Designing an antibody against MecI: learning from one mutation round after another

The target was MecI, the repressor protein that controls methicillin resistance genes in staphylococci. The binder was an antibody Fv, the paired variable domains VH and VL. All the structures and binding outcomes below were computed by a prediction model, so they are reasonable estimates, not measurements.

Target, MecI: MLELTNTEQVIMKCIWEIGDNVAVADLLERLKTEYGKEYARTTISVFMSYLRDKGYVTYEKRSHAYVYKPLISEQDYQKELMKRYQKTSFSGSAVEFIRAYLDSQELTAEDLEAIRELVEKKQQEVK

Starting design, VH and VL: VH: EVQLVESGGGLVQPGGSLRLSCAASEITLKGALLRWVRQAPGKGLEWVSDIDPFGDTYYADSVKGRFSISRDNSKNTMYLQMSDLRAEDTAVYYCARIGVIGDVIYSVWGQGTTVTVSS VL: DIQMTQSPASLSASVGDRVTISCQASQDIEKHVNWYQHKPGRAPKLLIFDSNKLQTGVPSRFSGSGSGTHFTLTISSLQPEDIATYYCLQEYDYLSTFGGGTKVEIK

Co-folded model of the target and the binder:
Amino acid sequence: MLELTNTEQVIMKCIWEIGDNVAVADLLERLKTEYGKEYARTTISVFMSYLRDKGYVTYEKRSHAYVYKPLISEQDYQKELMKRYQKTSFSGSAVEFIRAYLDSQELTAEDLEAIRELVEKKQQEVK
Amino acid sequence: EVQLVESGGGLVQPGGSLRLSCAASEITLKGALLRWVRQAPGKGLEWVSDIDPFGDTYYADSVKGRFSISRDNSKNTMYLQMSDLRAEDTAVYYCARIGVIGDVIYSVWGQGTTVTVSS
Amino acid sequence: DIQMTQSPASLSASVGDRVTISCQASQDIEKHVNWYQHKPGRAPKLLIFDSNKLQTGVPSRFSGSGSGTHFTLTISSLQPEDIATYYCLQEYDYLSTFGGGTKVEIK
């Protein structure tokens, strides 16, 4: 999975929020209203080409406009990003990665209970 | 050194055809917007045509139906096929590659090729 | 097509002067204006993109502003090497259009 630039991450975030069949006009409007990014249509087409070449989106031409869809879900992107951080910053140790996260957060008792439930669910999947 | 080099200009009679080429070195045209801009003698710059990275083409009204822009990523070259040429098409033709790095537009331009349409 | 009306058509100023060039769009184009410098015998050079963003390697005496329909290019202290024709270009539409140009000369 190729790395995204900061700009590319913002664009993919918008695409994931819109979902399927992302029209250029809808993407541009959301980038403007939610992220303060006012890109020209020509500029967005170049960014979309980069994202396609990196395998993050596919496209389909309808009449006179492109419609995009993500090839990689936001959840899968986040999983890969976490794996990369685990490898590069924590020597591939899942336990050390989780420890650093827990130590850096001000978690409530409710947060910890929810985390405990996630760990139990994951244990059942590993089975 | 990064360069765009236009070629194919020359003298042509009204109604004739020419094919302009724009060859890139040390930079890939793939993934970029490619553009033709012209300047007639004594006139300002005029946008002529764009081709986007997905192959969509756009033309100024003054050339629509007569000019055809294309790209060949395998040859790292862009083309402008000009047909039914008229005296008002006489100009220096520039090609450009428009890319982005982050939020910054990065453009590379050629030095131009001259087209003269005269009887 | 979106029309870009540029003024003045030409101007003459002294070295060190503040120079302002205007560009008016026929409709709201947000901030999608680029400014180009064109010197005789040279390729056009991008100075400003997205109305107010300075291109890499362009001197800081150049600046741009505007949104909607009215845009300006400013040279805070005109230098001899700034003799050129300046153009705005709208990129709001797929069909881009240049302004008519402003020729800048030194007195």

Residues are numbered sequentially along each chain shown, so antibody positions may differ from standard schemes.

In the starting model, VH covered most of the site. On its CDR-H2 loop, F54 lay among target residues S45, M48, S49 and R52 on a helix and Y59, Y66 and Y68 on neighbouring strands, while its backbone hydrogen-bonded to Y66. Beside it, P53 rested on S45, V46 and S49, and D56 formed a salt bridge with K61. On CDR-H1, L33 sat against T42. On CDR-H3, V100 met F47 and Y50, and D103 paired with K37 while hydrogen-bonding to T7 and Y39. VL covered the other edge: E30 faced K32, H32 lay over the loop residues E38, Y39 and A40, E91 hydrogen-bonded to T42, and Y94 lay against R41.

Each candidate below changed the current lead, and replaced it only if predicted to bind better. Before reading each outcome, try to guess it from the chemistry.

The first candidate carried VH F54I. With this mutation, the complex was predicted to form less readily, so the current lead stayed in place. F54 had been surrounded by helix residues and three target tyrosines. With isoleucine there, the model no longer settled on a dependable arrangement, so no new contacts can be read. A likely reason is that isoleucine, though greasy, lacks the aromatic ring that suited those tyrosines.

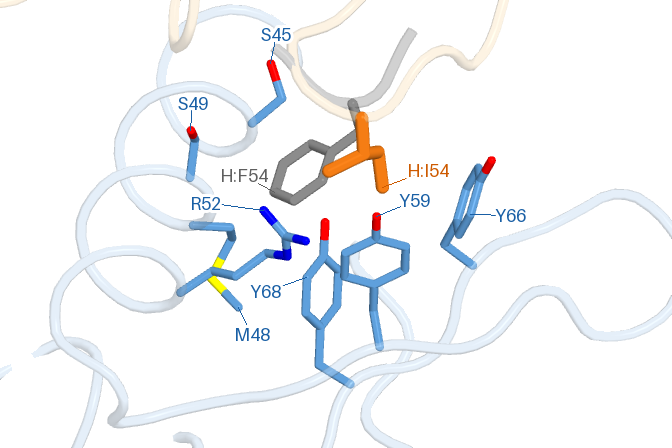
VH F54I in close-up, with the old side chain in gray, the new one in orange and target residues S45, M48, S49, R52, Y59, Y66 and Y68 in blue. Here and below, any dashes link polar atoms that lie close in one sampled model; the text counts only contacts that most of the models share.

Next came three VH mutations together: F54Y in CDR-H2, with G99K and G102S in CDR-H3. The predicted binding outlook was negative, and the lead was unchanged. F54 had filled the same crowded site, whereas G99 only grazed V46 and Y50, and G102 only grazed T7 and F47. The new interface was too uncertain to interpret. Because the three mutations arrived together, this candidate alone cannot say which one did the damage.

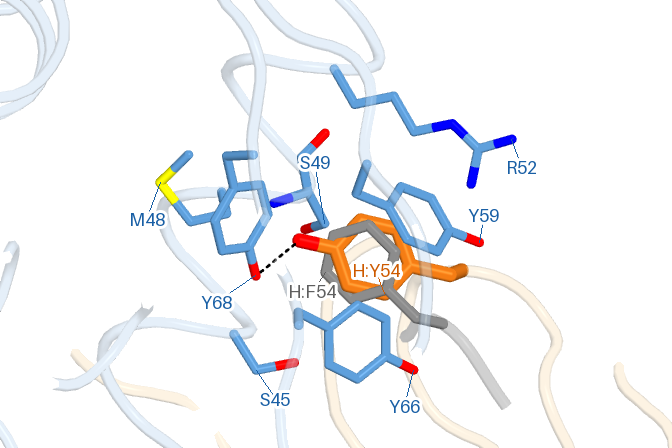
VH F54Y in close-up, with target residues S45, M48, S49, R52, Y59, Y66 and Y68.

The next candidate tested VH P53S. For binding to the target, this mutation was predicted to be harmful, and the lead was kept. P53, next to F54 in CDR-H2, had rested on S45, V46 and S49 of the target helix. With serine, the model gave no trustworthy placement of the loop. Serine is smaller and more polar than proline, so it probably offered less nonpolar surface to V46.

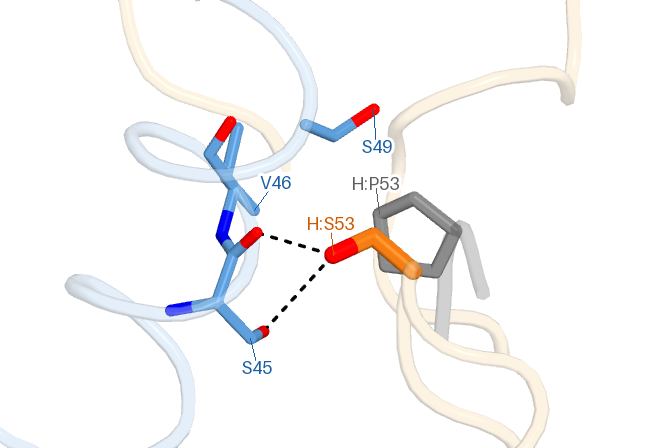
VH P53S in close-up, with target residues S45, V46 and S49.

On the light chain, the next candidate carried VL Y94K in CDR-L3. The predicted consequence was preserved binding, with no gain to justify a new lead. Y94 had lain against R41; K94 left that residue and made only slight contact with H64. Lysine and arginine are both positively charged, which may explain the move. Elsewhere, the backbone of VH G31 gained a hydrogen bond to S49, which may have helped to offset the lost contact.

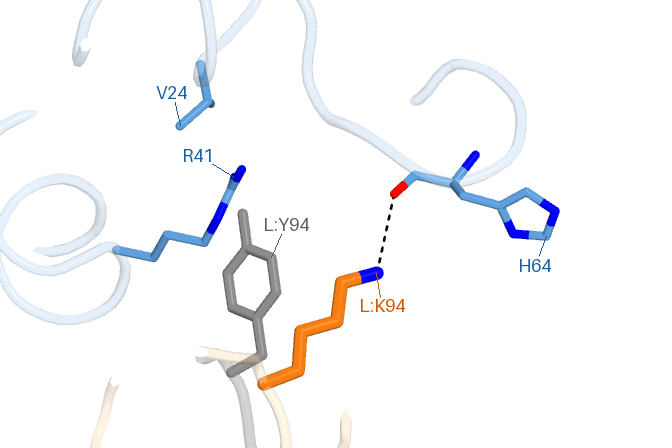
VL Y94K in close-up, with target residues V24, R41 and H64.

VL H32P, in CDR-L1, followed. The complex was predicted to form about as readily as before, and the lead stayed the same. H32 had covered E38, Y39 and A40, while P32 kept only A40. Losing two neighbours at so little predicted cost suggests that the histidine's contacts with E38 and Y39 contributed little.

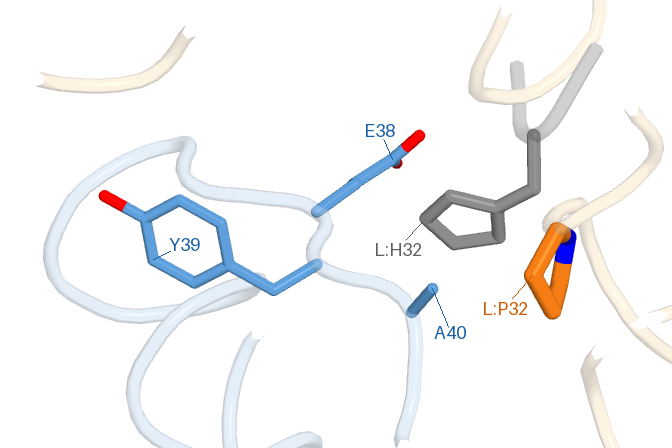
VL H32P in close-up, with target residues E38, Y39 and A40.

Another combination joined VH L33G in CDR-H1, VH D52E in CDR-H2 and VL H32F in CDR-L1. Its predicted binding outlook was negative, and the lead did not change. L33 had sat against T42, D52 had only brushed S45, and H32 had covered E38, Y39 and A40. None of the replacements received a reliable position. Glycine removes a whole side chain, glutamate is longer than aspartate and phenylalanine is bulkier than histidine, but the combination does not show which change mattered.

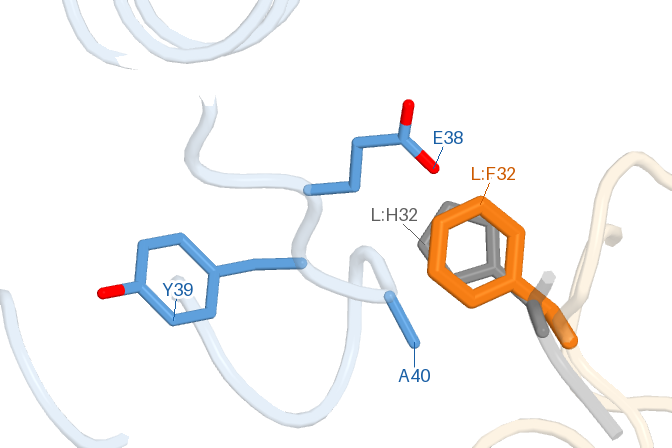
VL H32F in close-up, with target residues E38, Y39 and A40.

The next candidate combined VH G99S and VH D103W, both in CDR-H3, with VL E30N in CDR-L1. For binding, the set was predicted to be harmful, and the lead remained. D103 had paired with K37 and hydrogen-bonded to T7 and Y39; E30 had paired with K32, despite lying close to the like-charged E38; G99 had made only slight contact with V46 and Y50. The new contacts could not be read with confidence. Two of these mutations removed a negative charge facing a target lysine, a plausible cause, though the three effects cannot be separated.

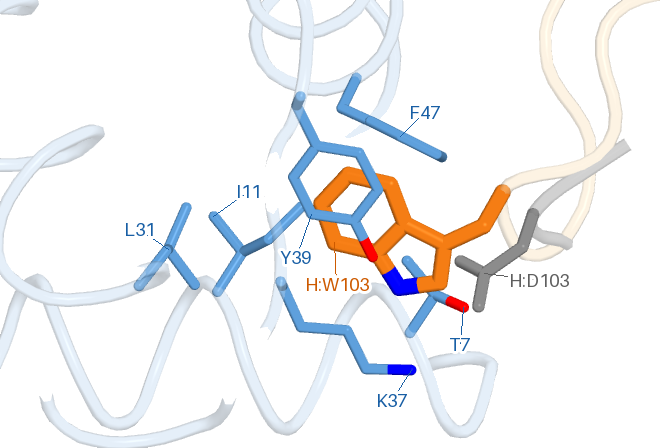
VH D103W in close-up, laid onto the earlier design's pose, with target residues T7, I11, L31, K37, Y39 and F47.

VH P53A, VH V100I and VL E91Q were then tried together. The predicted consequence was preserved binding, so the lead carried on unchanged. A53 only grazed S49 and R52, a thinner contact than P53 had made. I100 kept F47 and reached V46, but lost V100's packing against Y50 and its backbone hydrogen bond there. Q91 still hydrogen-bonded to T42, as E91 had, so that bond did not need a negative charge. VH D56 also lost its contact with Y66. The gains and losses may have cancelled out, but the contacts do not show how.

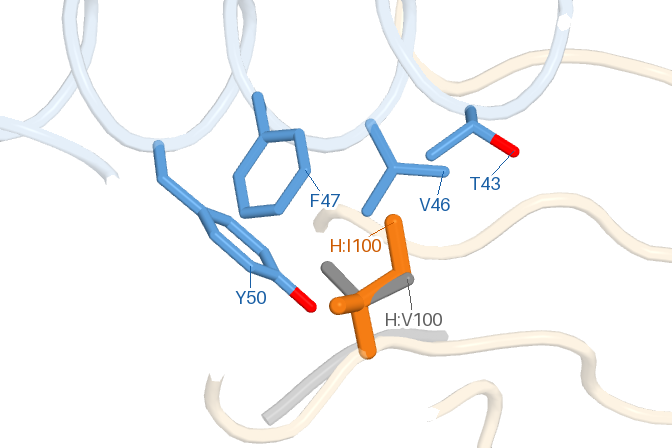
VH V100I in close-up, with target residues T43, V46, F47 and Y50.

VH F54S returned to the centre of CDR-H2. The complex was predicted to form less readily, and the lead was retained. The phenylalanine's broad contact with the helix and the strand tyrosines had no dependable replacement in the model. Serine is small and polar, so it most likely could not fill the space left by the aromatic ring.

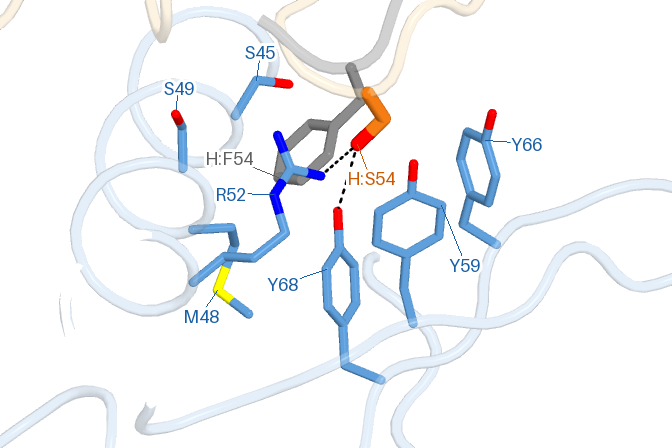
VH F54S in close-up, with target residues S45, M48, S49, R52, Y59, Y66 and Y68.

VL Y94Q gave a second look at the CDR-L3 position facing R41. Its predicted binding outlook was neutral, and the lead was left alone. Q94 made only a slight contact with R41, where Y94 had lain against it. As with lysine at this position, the weaker contact cost little, so the tyrosine probably added little to the predicted binding.

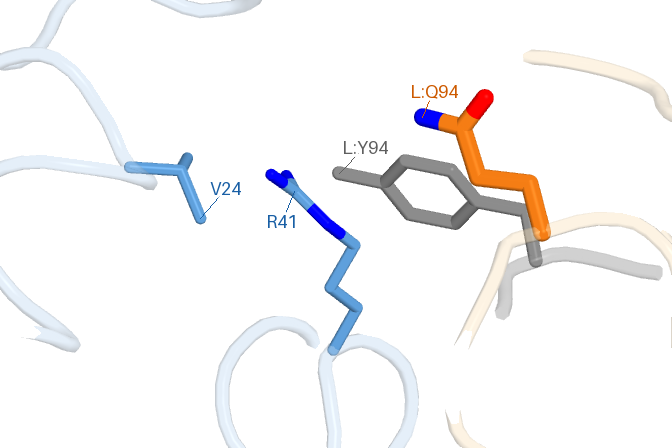
VL Y94Q in close-up, with target residues V24 and R41.

VH F54Y, seen earlier within a combination, was now tested alone. For binding, it was predicted to be harmful, and the lead held. Tyrosine keeps the aromatic ring, yet the model still found no reliable arrangement for it among the residues F54 had touched. The added hydroxyl makes the side chain larger and more polar, which may suit this crowded site poorly. The mutation was therefore enough on its own to worsen the prediction, although the parts played by G99K and G102S in the earlier combination remained unknown.

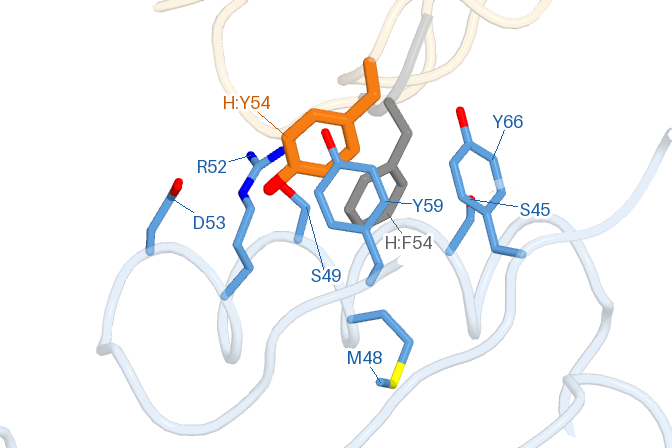
VH F54Y in close-up, laid onto the earlier design's pose, with target residues S45, M48, S49, R52, D53, Y59 and Y66.

The next candidate carried VH G99T in CDR-H3. The predicted consequence was strengthened binding, and this candidate became the current lead. The new side chain did little directly: G99 had grazed V46 and Y50, and T99 grazed only Y50. Nearby, however, the backbone of VH G31 gained a hydrogen bond to S49, and VH V100 came to rest on T43. These changes may account for the gain, though the contacts do not show how threonine caused them.

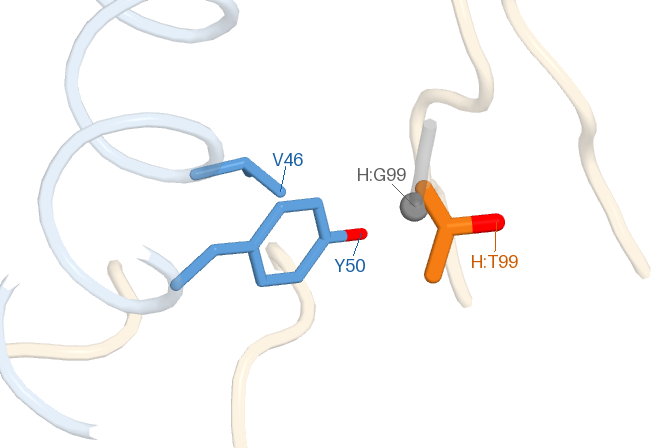
VH G99T in close-up, with target residues V46 and Y50.

With T99 in place, a candidate combined VH P53T, VH F54S and VL E91L. The complex was predicted to form far less readily, so the T99 design remained the lead. P53 and F54 had both rested on the target helix, F54 had also reached the strands, and E91 had only brushed A40 and T42. No confident new contacts emerged. Replacing two neighbouring nonpolar side chains with polar ones probably hurt, and F54S had already looked harmful alone, but the shares of P53T and E91L cannot be assigned.

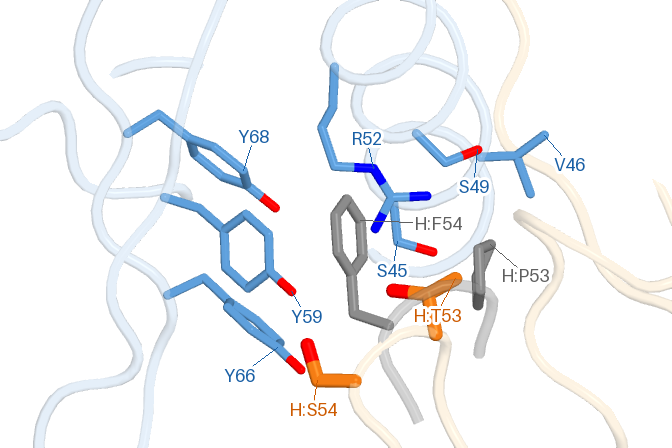
VH P53T and F54S in close-up, laid onto the earlier design's pose, with target residues S45, V46, S49, R52, Y59, Y66 and Y68.

Attention then moved to CDR-H1, with VH G31N. The predicted binding outlook was strongly positive, and N31 was carried forward in a new lead. G31 had offered only a backbone hydrogen bond to S49. N31 hydrogen-bonded to both S49 and D53 and lay against Y50, while the neighbouring VH K30 gained a salt bridge with D53. Asparagine's polar side chain probably suited this polar stretch of the helix, where glycine had no side chain to offer.

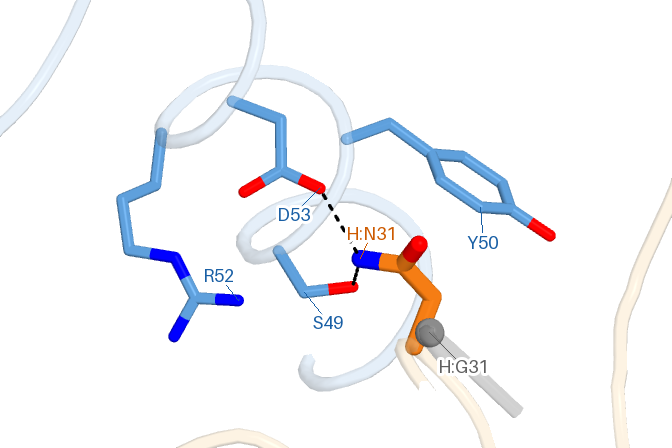
VH G31N in close-up, with target residues S49, Y50, R52 and D53.

VH L33S came next, also in CDR-H1. For binding, it was predicted to be inconsequential, and the lead was not replaced. L33 had packed against T42; S33 instead hydrogen-bonded to the backbone of T42. One polar contact seems to have made up for the lost nonpolar one.

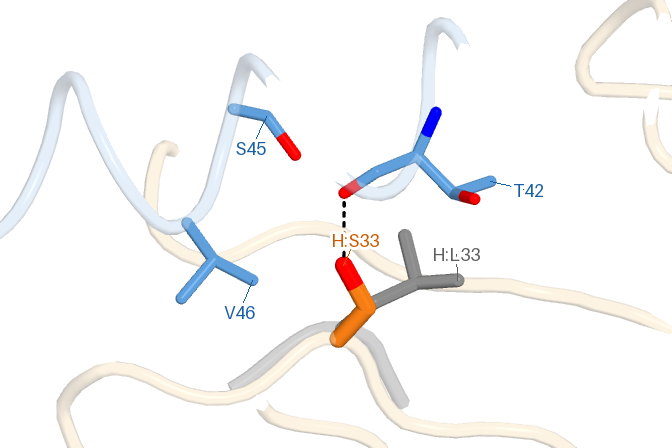
VH L33S in close-up, with target residues T42, S45 and V46.

Another candidate joined VH D56E in CDR-H2 with VL H32L in CDR-L1 and VL D93S in CDR-L3. The predicted consequence was strengthened binding, and all three mutations entered the current lead. D56 had lately touched only Y66; E56 touched both Y66 and K61 and formed a salt bridge with K61. L32 kept Y39 and A40 but gave up E38, while position 93 had no steady target contact before or after. VH D52 also gained a hydrogen bond to S45, and VL E30 packed against E38. Glutamate's longer reach towards a positive lysine is a plausible contributor, but the three mutations were not tested apart.

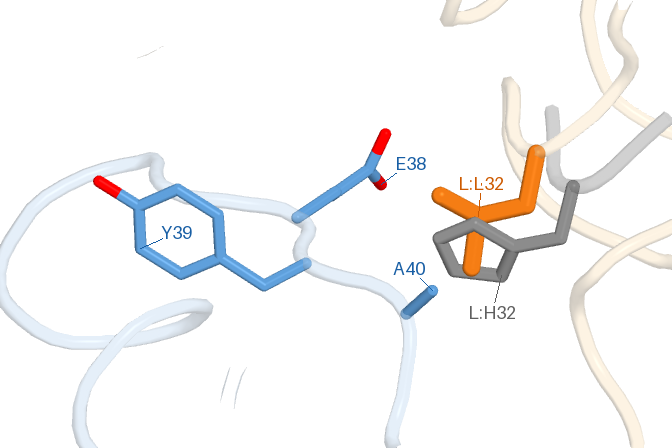
VL H32L in close-up, with target residues E38, Y39 and A40.

VL K31V followed, in CDR-L1. The complex was predicted to form about as readily as before, and the lead stayed put. K31 had only grazed E38, while V31 packed against it. Valine gave up a positive charge beside a negative residue, so the closer contact may simply have balanced that loss.

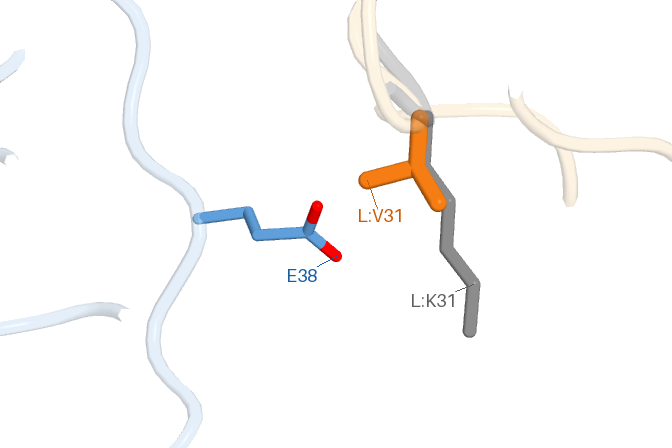
VL K31V in close-up, with target residue E38.

The best design overall was therefore the lead carrying VH G31N, D56E and G99T with VL H32L and D93S. It was predicted to bind far better than the starting design, with a confidently modelled interface.

Best design, VH and VL: VH: EVQLVESGGGLVQPGGSLRLSCAASEITLKNALLRWVRQAPGKGLEWVSDIDPFGETYYADSVKGRFSISRDNSKNTMYLQMSDLRAEDTAVYYCARITVIGDVIYSVWGQGTTVTVSS VL: DIQMTQSPASLSASVGDRVTISCQASQDIEKLVNWYQHKPGRAPKLLIFDSNKLQTGVPSRFSGSGSGTHFTLTISSLQPEDIATYYCLQEYSYLSTFGGGTKVEIK

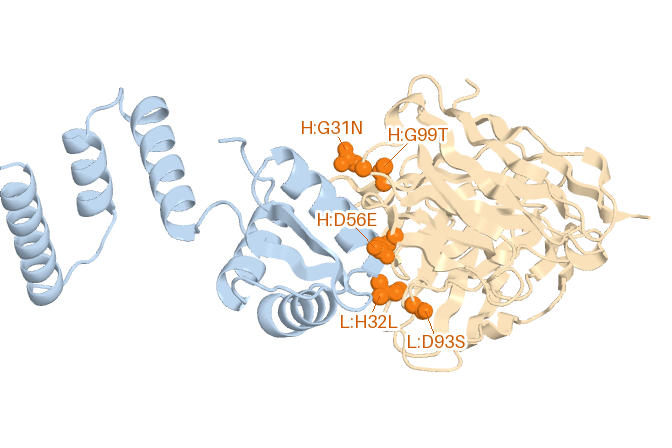
The whole complex, with the target in pale blue, the binder in pale orange and the side chains that differ from the start as orange spheres.

What, then, does this target want from a binder? The predictions favor a VH-centred interface built around F54, whose aromatic, nonpolar side chain sits between the helix and the strand tyrosines. Isoleucine, tyrosine and serine each looked worse there when tested alone, so this is the position to leave untouched. Next to it, P53 is best kept: serine was predicted to be harmful alone, threonine appeared only in a much worse combination, and alanine was tolerated only as part of a set.

At VH 31, a polar side chain that can reach S49 and D53 is favored; asparagine there gave the largest predicted gain. Threonine at VH 99 also helped on its own, while lysine and serine appeared there only in failing combinations and remain unresolved.

Acidic side chains suit the target's lysines: D103 facing K37, E56 facing K61, and VL E30 facing K32. The support is indirect, since mutations at these positions were tested only in groups, but removing such charges looks risky.

Other positions seem more forgiving. VH L33 could become serine, and VL Y94 could become lysine or glutamine, with little predicted change. VL 32 accepted proline alone and leucine within an improved set; phenylalanine there appeared only in a failing one. VL K31 could become valine. Such positions are reasonable places to explore, provided that the core around F54 is preserved.